# A nanobody against a bacterial nitroreductase

The target, a bacterial nitroreductase domain-containing protein, poses a problem of mixed chemistry. Its helices and loops set hydrophobic side chains beside charges of both signs and glycines that leave the backbone exposed. A binder has to cover the nonpolar surface without burying polar groups that lack a partner.

Target sequence: MLEDAQRSPSNSNSQPWRVHIVSGAKREELSGALLRAAGEGRASLDFTFDPKYDGNADLMRNVKEQGYRYYETMGVDRDDYEARGRLVLRNYEFFGAPHVAFLFAPLIGDGVRVAADIGMYAQTFLLSLAAHGFGGVPQTALGLYADTVRESLGIPAERKLLFGISFGRPDEAAAANSFRTSRMPLEESVVLHS

Starting nanobody: EVQLVESGGGLVQPGGSLRLSCAASGRTESIYTIGWFRQAPGKGRELVASINTFIDKPYYPDSVEGRFTISRDNAKRMVYLQMNSLRAEDTAVYYCAATALSDGPGLYAYWGQGTQVTVSS

Folding the sequences together gives this model.
């Protein structure tokens, strides 16, 4: 799986991804540290994130639809903020998955080209997981505590955390595999020119 | 949909005390953590206290531990920062900020306007 992901294309074959895989006792230690940081509000982001997508109506429509479907799938009332909070904290329990990949890269320029390369790596990894009977969940939420992850893993500050992927066999990642998102019709996102 | 308004800043002598208040309004039931940040001229914002509204548990960095106390009054929708044994390096604009579950628990998406604290002499 990592060998397949290592063959991902990158701009000028720069291969900017630096991946840390966490399992076993280290996974448990990191989960505890992340839960502690989340509960204490000790955010440390390497990259900006706007959950309102700058007010873009098309993007926000899709975001809200996913959020509604997620709570419905998990059987959580949208007005039950305590239950919603417990669902959010499951990110830091890696949704019960035994393994987590943390995707780091250097910040070069505005970061856009490097981040795109990491995205191609991540997708190749996810496809390889599926081909070998595994499942994975990409998690932006893990990127909200980059300092906590670096401290736990001994990673220097120059490596910036984009996100993580919790993964394992289907039963071990059952919560991550029970939710399916919808997709826009192809014609809403694809235009052919001839 | 959360609004935060700070008050209680001012001028105080070294070793003195000051209490900051943060009034929260709007969808306050969605707040996961409320924190106090400070920003000195030419520096970034620094978290100096936070409280988890679900478990009512405070956090303090080493720089202020033992000197600052965060507390809340849910009935009044207020969060307070008691600052004791103030030092010149505590001079900054202090901001109240909150995370909400819809934005992710580590994303401080709501900020007050800030209140100036000056520790003079």
């Amino acid at each position: 799986m990592l060998e397949d992901a290592q063959r991902s294309p990158s701009n000028s074959n720069s291969q900017p991804w630096r991946v840390h895989i966490v399992s076993g006792a280290k996974r448990e230690e990191l989960s505890g540290a992340l839960l502690r940081a989340a509960g204490e509000g000790r955010a440390s982001l390497d990259f900006t994130f706007d959950p309102k997508y700058d007010g873009n109506a098309d993007l926000m429509r899709n975001v809200k639809e996913q959020g509604y479907r997620y709570y419905e799938t998990m059987g959580v009332d949208r007005d039950d903020y305590e239950a919603r909070g417990r669902l959010v904290l499951r990110n830091y329990e890696f949704f019960g998955a035994p393994h987590v990949a943390f995707l780091f890269a250097p910040l070069i320029g505005d970061g856009v080209r490097v981040a795109a390369d990491i995205g191609m790596y991540a997708q190749t990894f996810l496809l390889s997981l599926a081909a070998h009977g595994f499942g994975g969940v990409p998690q932006t939420a893990l990127g909200l505590y980059a300092d906590t992850v670096r401290e736990s893993l001994g990673i220097p500050a120059e490596r910036k955390l984009l996100f993580g992927i919790s993964f394992g066999r289907p039963d071990e990642a059952a919560a991550a595999n029970s939710f399916r998102t919808s997709r826009m019709p192809l014609e809403e996102s694809v235009v052919l020119h001839s | 949909e959360v609004q935060l308004v700070e008050s209680g800043g001012g001028l105080v002598q070294p070793g003195g005390s000051l209490r900051l208040s943060c009034a929260a309004s709007g969808r306050t039931e969605s707040i996961y953590t409320i924190g106090w940040f400070r920003q000195a001229p030419g520096k970034g914002r620094e978290l100096v206290a936070s409280i988890n509204t679900f478990i009512d548990k405070p956090y303090y960095p080493d720089s202020v531990e033992g000197r600052f106390t965060i507390s809340r009054d849910n009935a009044k929708r207020m969060v307070y920062l008691q600052m004791n044994s103030l030092r010149a390096e505590d001079t900054a604009v202090y901001y109240c900020a909150a995370t909400a579950l819809s934005d992710g628990p580590g994303l401080y998406a709501y900020w007050g306007q800030g209140t100036q604290v000056t520790v003079s002499s």

All structures and effects on binding here come from computational prediction, not from experiment. Numbering is sequential along each chain, with no antibody scheme.

In the starting design, CDR1 rests on the target's Tyr81 and Leu89, CDR2 follows the target from Gly39 to Arg42, and CDR3 reaches across its Phe49, Pro51, Val88 and Tyr145. Each mutant is made from the current lead, initially this design, and compared with it. Changes are always in the binder.

## CDR3 at Tyr145 and CDR2 along Glu40

The first mutant has lysine in place of Gly106 and tryptophan in place of Tyr110, and predicted binding goes down sharply. The Gly106 backbone hydrogen bonds to the target's Tyr145, while Tyr110 only grazes its Lys52. The mutant has no reliable pose, and either increase in bulk could be responsible.

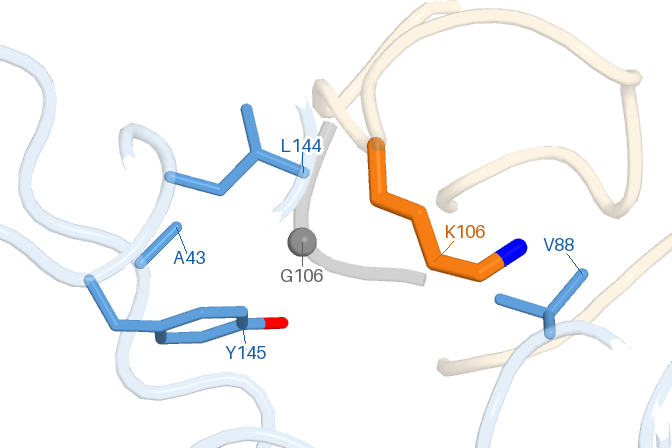
Lysine in place of Gly106 near target Val88, Leu144 and Tyr145, with the old side chain gray, the new one orange and target residues blue. Only one of the repeated predictions is pictured each time, with dashes for its possible hydrogen bonds; the text follows the consensus of the predictions, so the two can differ.

With lysine in place of Ser50, modelled binding suffers badly. The serine hydrogen bonds to the backbone of the target's Glu40, whereas the mutant cannot be placed with confidence. A long, charged chain probably does not fit where a small hydroxyl meets the main chain.

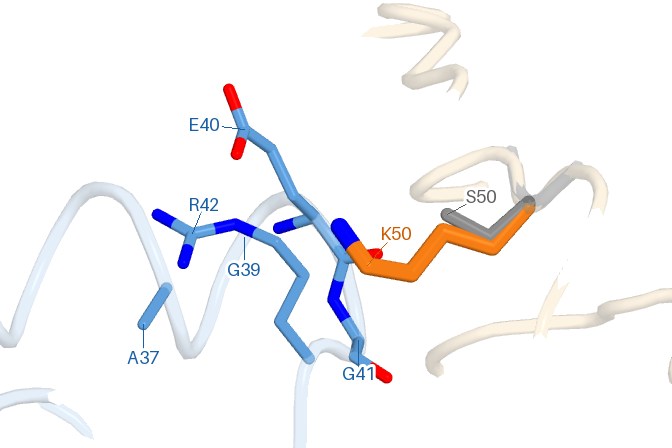
Lysine in place of Ser50, laid onto the earlier pose beside target Glu40, Gly41 and Arg42.

Aspartate in place of Gly106 is predicted to destabilize the complex greatly. The pose with the backbone bond to the target's Tyr145 gives way to an uncertain one. Since mutants with either charge here fare poorly, the position may need glycine's small size or backbone freedom.

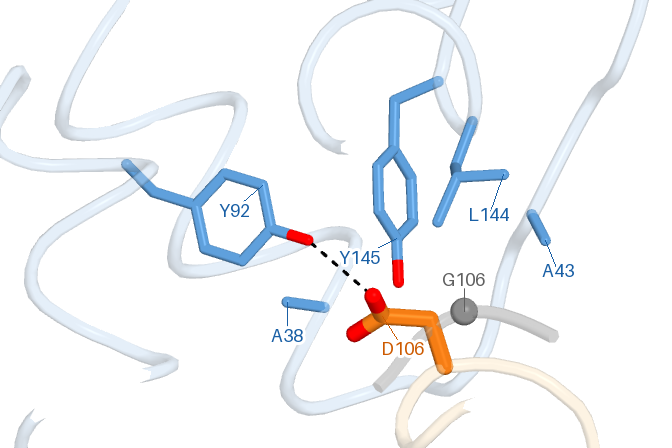
Aspartate in place of Gly106, with target Tyr92, Leu144 and Tyr145.

When leucine stands in place of Glu29 and glutamate in place of Tyr59, expected binding falls steeply. Glu29 lies against the target's Tyr81, and Tyr59 across its Glu40 and Arg42. No dependable pose emerges. Exchanging the ring for an acid beside Glu40 may be costly, but the two changes cannot be separated.

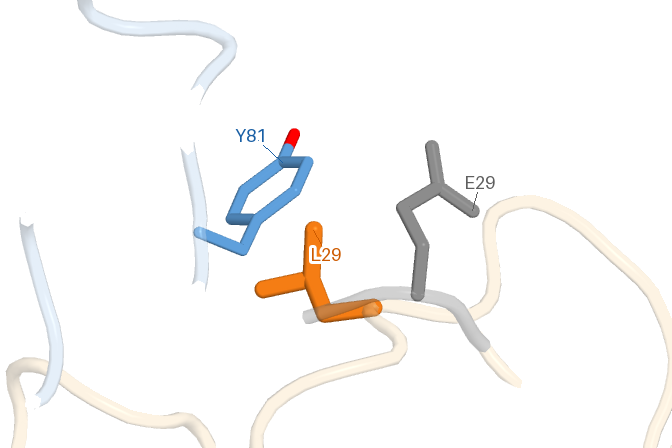
Leucine in place of Glu29, laid onto the earlier pose beside target Tyr81.

As for arginine in place of Tyr59 with proline in place of Leu101, predicted binding suffers heavily. Besides the ring at 59, this removes a leucine resting on the target's Tyr81 and Gly85. Proline may also distort CDR3, though the mutant's placement is too uncertain to tell.

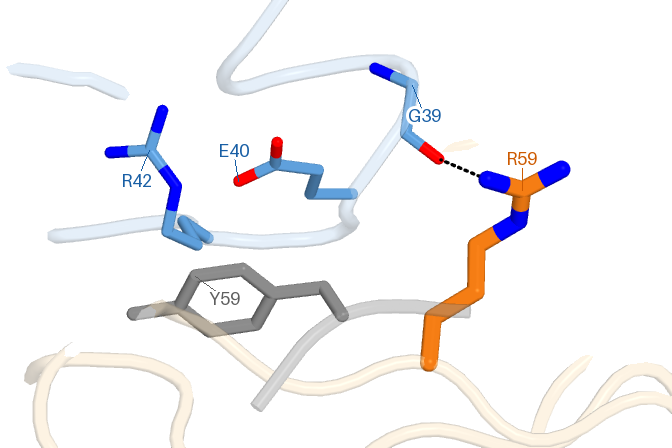
Arginine in place of Tyr59, with target Gly39, Glu40 and Arg42.

## The Tyr81 helix and its surroundings

Arginine in place of Phe54, together with leucine in place of Pro105, stabilizes the modelled complex. Where Phe54 simply rests on the target's Glu82, arginine forms a salt bridge. Leu105 trades proline's packing on target Val88 and Tyr92 for contact with Phe49 and a backbone hydrogen bond to Tyr92, perhaps using the amide hydrogen that proline lacks. Either change could explain the gain, and both pass into the current lead.

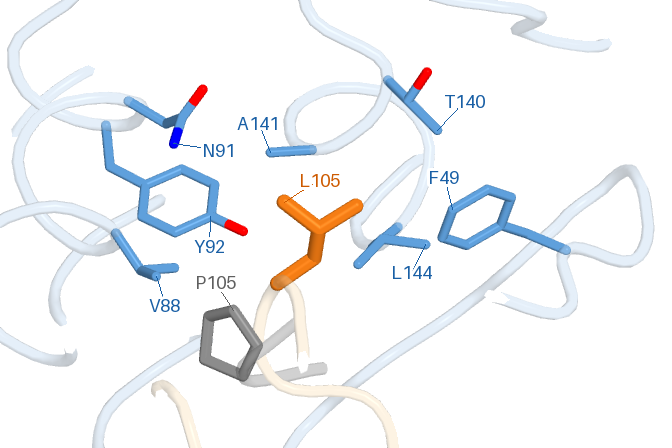
Leucine in place of Pro105, with target Phe49, Val88 and Tyr92.

With aspartate in place of Tyr32 and glycine in place of Arg54, computed binding drops a long way. The changes remove a ring lying on the target's Gly39 and Leu89 as well as the salt bridge to its Glu82. No trustworthy pose remains to show which loss matters more.

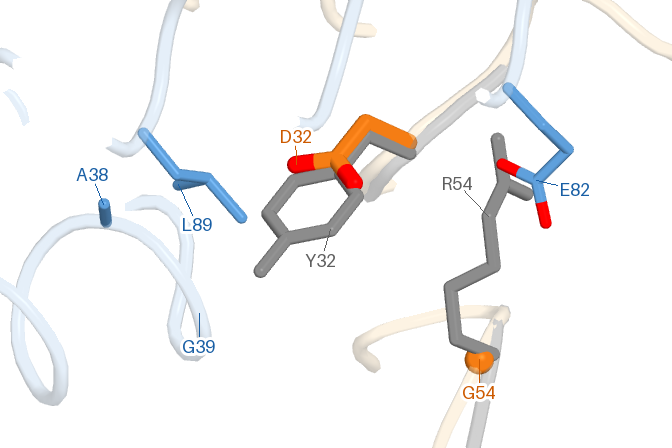
Aspartate in place of Tyr32 and glycine in place of Arg54, laid onto the earlier pose with target Gly39, Glu82 and Leu89.

For asparagine in place of Tyr59 and leucine in place of Asp103, predicted binding suffers. Asn59 still touches the target's Glu40 and Arg42, and Leu103 settles against its Pro51, which aspartate hardly reaches. These contacts do not explain the decline.

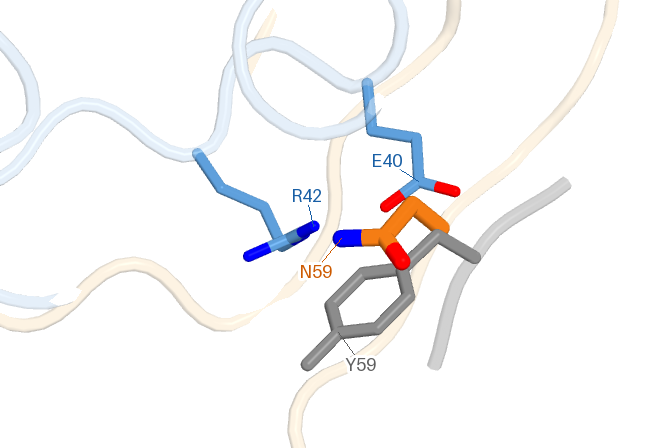
Asparagine in place of Tyr59, with target Glu40 and Arg42.

Phenylalanine in place of Arg27 and tyrosine in place of Leu101 strongly destabilize the predicted complex. In the current lead, Arg27 lies on and hydrogen bonds to the target's Tyr81, and Leu101 fits against its Gly85, Val88 and Leu89. The mutant finds no clear pose. Phenylalanine's side chain cannot hydrogen bond, and tyrosine may be too bulky so near the helix.

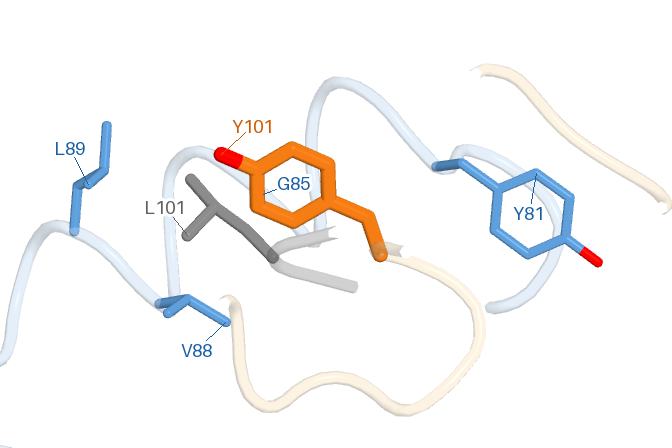
Tyrosine in place of Leu101, with target Tyr81, Gly85, Val88 and Leu89.

Given tyrosine in place of Glu29 and arginine in place of Tyr59, expected binding goes far down. The mutant's position is unresolved. Glu29 only brushes the target's Tyr81 in this lead, so suspicion falls on position 59, where a positive charge would approach the target's Arg42.

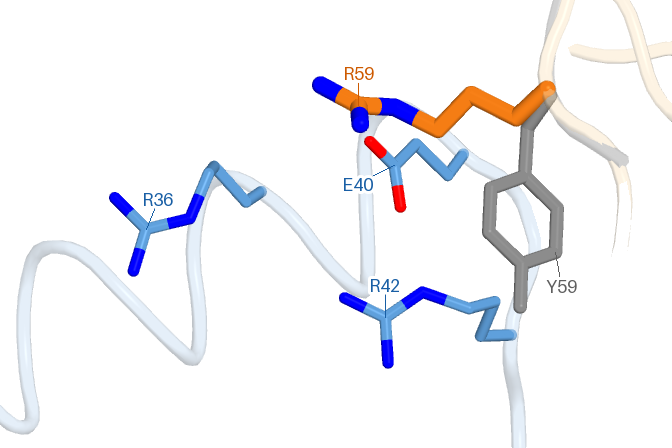
Arginine in place of Tyr59, laid onto the earlier pose with target Arg36, Glu40 and Arg42.

## CDR3 around Phe49, Val88 and Leu144

With tyrosine in place of Leu105, predicted binding improves. Tyrosine keeps the contact with the target's Phe49 and the backbone bond to its Tyr92, and adds Val88. The broader ring plausibly covers this hydrophobic patch better, although the binder's Leu47 leaves target Arg42. This mutant becomes the current lead.

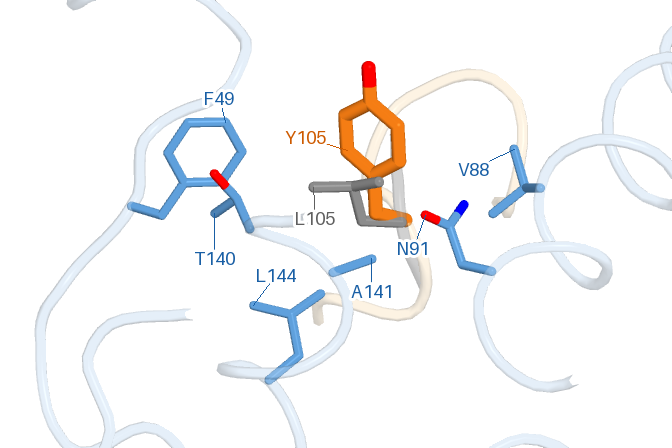
Tyrosine in place of Leu105, with target Phe49, Val88, Asn91 and Leu144.

Methionine in place of Leu101 destabilizes the computed complex. Of leucine's target partners, Gly85, Val88 and Leu89, methionine retains only Gly85, and the backbone bond from binder Tyr105 to target Tyr92 also disappears. Both side chains are hydrophobic, which suggests that leucine's branched shape matters.

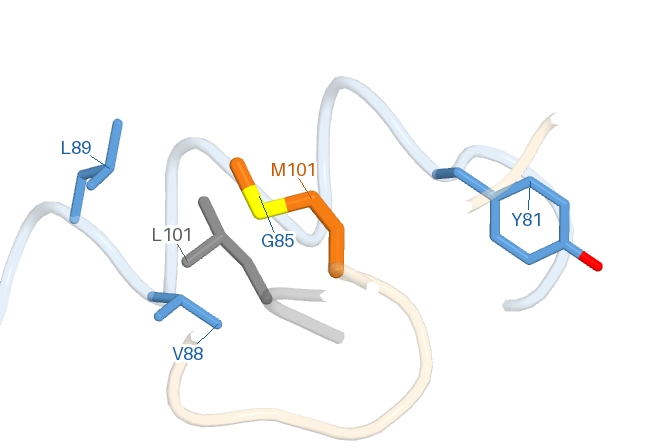
Methionine in place of Leu101, with target Gly85, Val88 and Leu89.

Glutamate in place of Leu107 sends predicted binding sharply down. Leucine sits among the target's Leu45, Pro51 and Leu144, while glutamate touches only Pro51. The binder's Leu101 also slips off target Val88 and Leu89. A carboxylate probably gains too little in these nonpolar surroundings to pay for shedding its water.

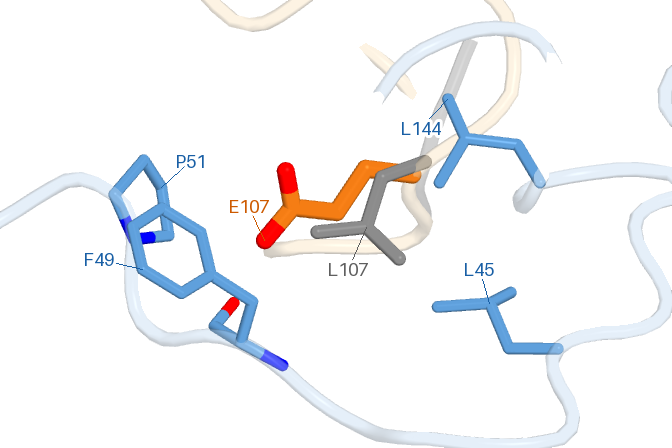
Glutamate in place of Leu107, with target Leu45, Phe49, Pro51 and Leu144.

## Between Gly41, Pro51 and Arg84

With phenylalanine in place of both Tyr32 and Tyr108, modelled binding suffers severely. Residue 32 moves from the target's Gly39 and Leu89 to Ala38. Residue 108 loses its hydrogen bond to the target's Gly41 backbone and lies on Ala43, Leu45 and Leu144. The pose shifts, taking the hydrogen bond of binder Ser50 from target Glu40 to Gly41. One or both hydroxyls may help position this lead.

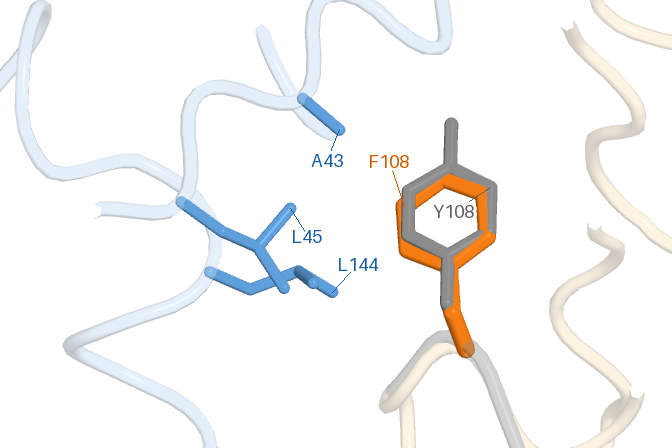
Phenylalanine in place of Tyr108 near target Ala43, Leu45 and Leu144, with the old binder laid onto the new pose.

Histidine in place of Tyr59 and tryptophan in place of Ser102 are expected to destabilize the complex greatly. His59 keeps contact with the target's Glu40 and Arg42, and Trp102 adds target Tyr81 to serine's contact with Arg84. The contacts offer no explanation, and touching more residues evidently need not mean a better fit.

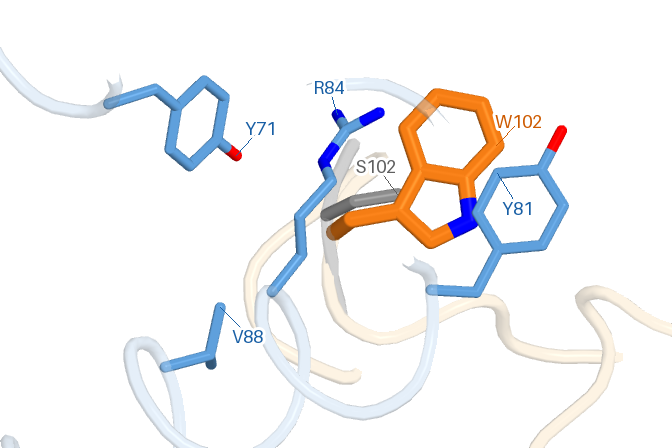
Tryptophan in place of Ser102, with target Tyr71, Tyr81, Arg84 and Val88.

When phenylalanine stands in place of Leu107, predicted binding falls by a wide margin. The ring keeps the target's Pro51 and Leu144 but swaps Leu45 for Phe49. As with glutamate here, binder Leu101 loses target Val88 and Leu89, suggesting that a mismatch at 107 disturbs other parts of the loop.

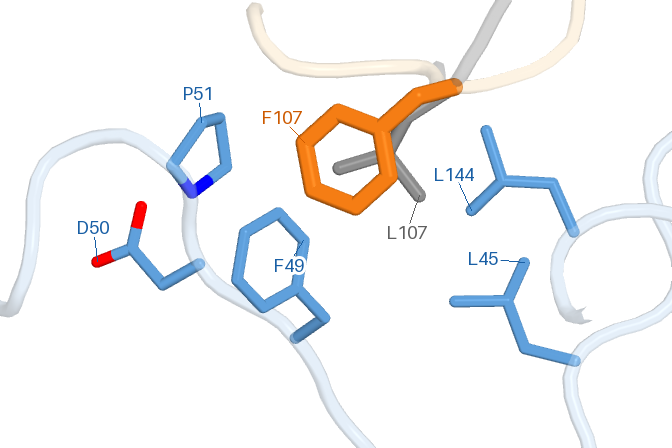
Phenylalanine in place of Leu107, with target Leu45, Phe49, Pro51 and Leu144.

With valine in place of Ala100 and proline in place of Tyr105, computed binding is essentially unaffected. Neither residue at 100 makes a lasting target contact. Proline gives up the target's Phe49 but lies against Ala38, Val88, Leu89 and Tyr92, with a backbone bond to Tyr145 instead of Tyr92. The loop seems to have two comparable arrangements, and the current lead is retained.

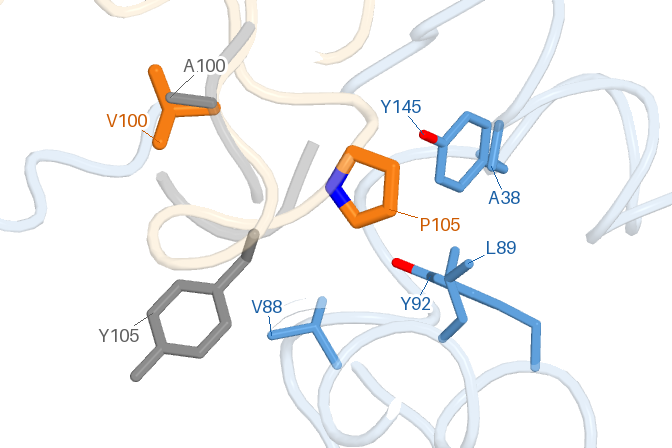
Proline in place of Tyr105 and valine in place of Ala100, with target Val88, Tyr92 and Tyr145 and the old binder laid onto the new pose.

Phenylalanine in place of Arg54 and valine in place of Tyr108 stabilize the predicted complex. Arg54 no longer holds a steady target contact in the current lead, whereas phenylalanine rests on the target's Glu82 and Gly85. Valine gives up the bond to target Gly41 and meets Pro51 as the pose shifts. That bond is therefore dispensable in this arrangement, though neither change can be credited alone. Both are kept.

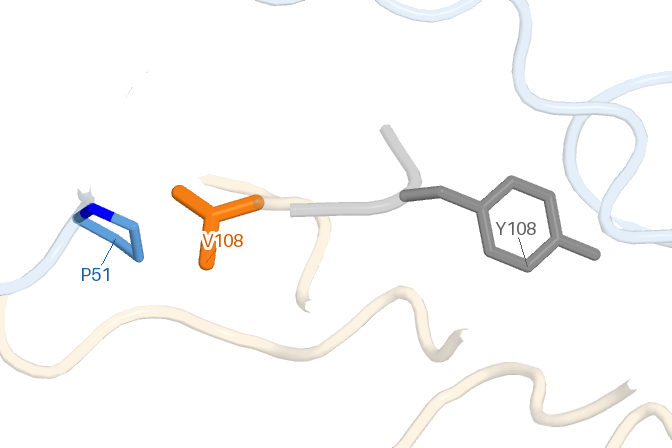
Valine in place of Tyr108 beside target Pro51, with the old binder laid onto the new pose.

## The whole interface

This last mutant is the best design overall: EVQLVESGGGLVQPGGSLRLSCAASGRTESIYTIGWFRQAPGKGRELVASINTFIDKPYYPDSVEGRFTISRDNAKRMVYLQMNSLRAEDTAVYYCAATALSDGYGLVAYWGQGTQVTVSS

It is predicted to bind far better than the start, with a confidently modelled interface. Because position 54 returns to phenylalanine, only Tyr105 and Val108 differ from the starting nanobody.

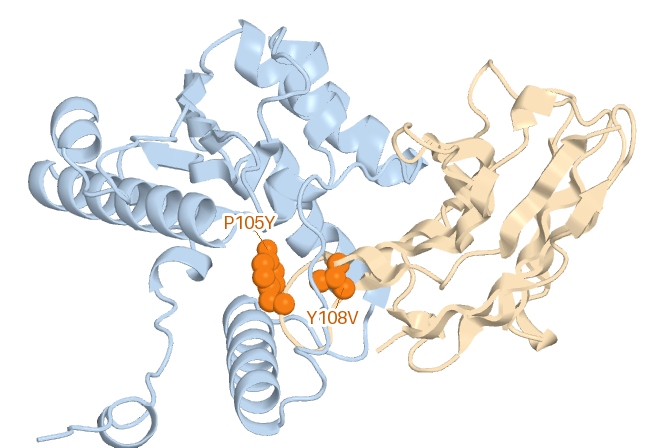
The final complex, with the target pale blue, the binder pale orange and side chains that differ from the start as orange spheres.

The predictions favor a CDR3 whose hydrophobic side chains closely match the target's shape. Leucine is preferred at 101, against the target's helix from Tyr81 to Val88, and at 107, against its Val88 and Leu144. At 105, tyrosine outdoes leucine and ends up against target Tyr70, Tyr71 and Val88 with a hydrogen bond to Asn91, although proline paired with Val100 does about as well as tyrosine. Valine at 108, on target Pro51, is favored together with phenylalanine at 54.

Along the target's stretch from Gly39 to Arg42, the favored design uses the small polar Ser50 and Asn52 to hydrogen bond to the backbone, with the rings of Tyr32 and Tyr59 alongside. The case for these tyrosines is less direct, since neither is changed alone, and Asn52 is untested.

The predictions argue against lysine at 50, a charged side chain in place of Gly106, an acid or an aromatic ring at 107, and methionine at 101. On this target's nonpolar patches, they favor a matching shape over hydrophobicity alone.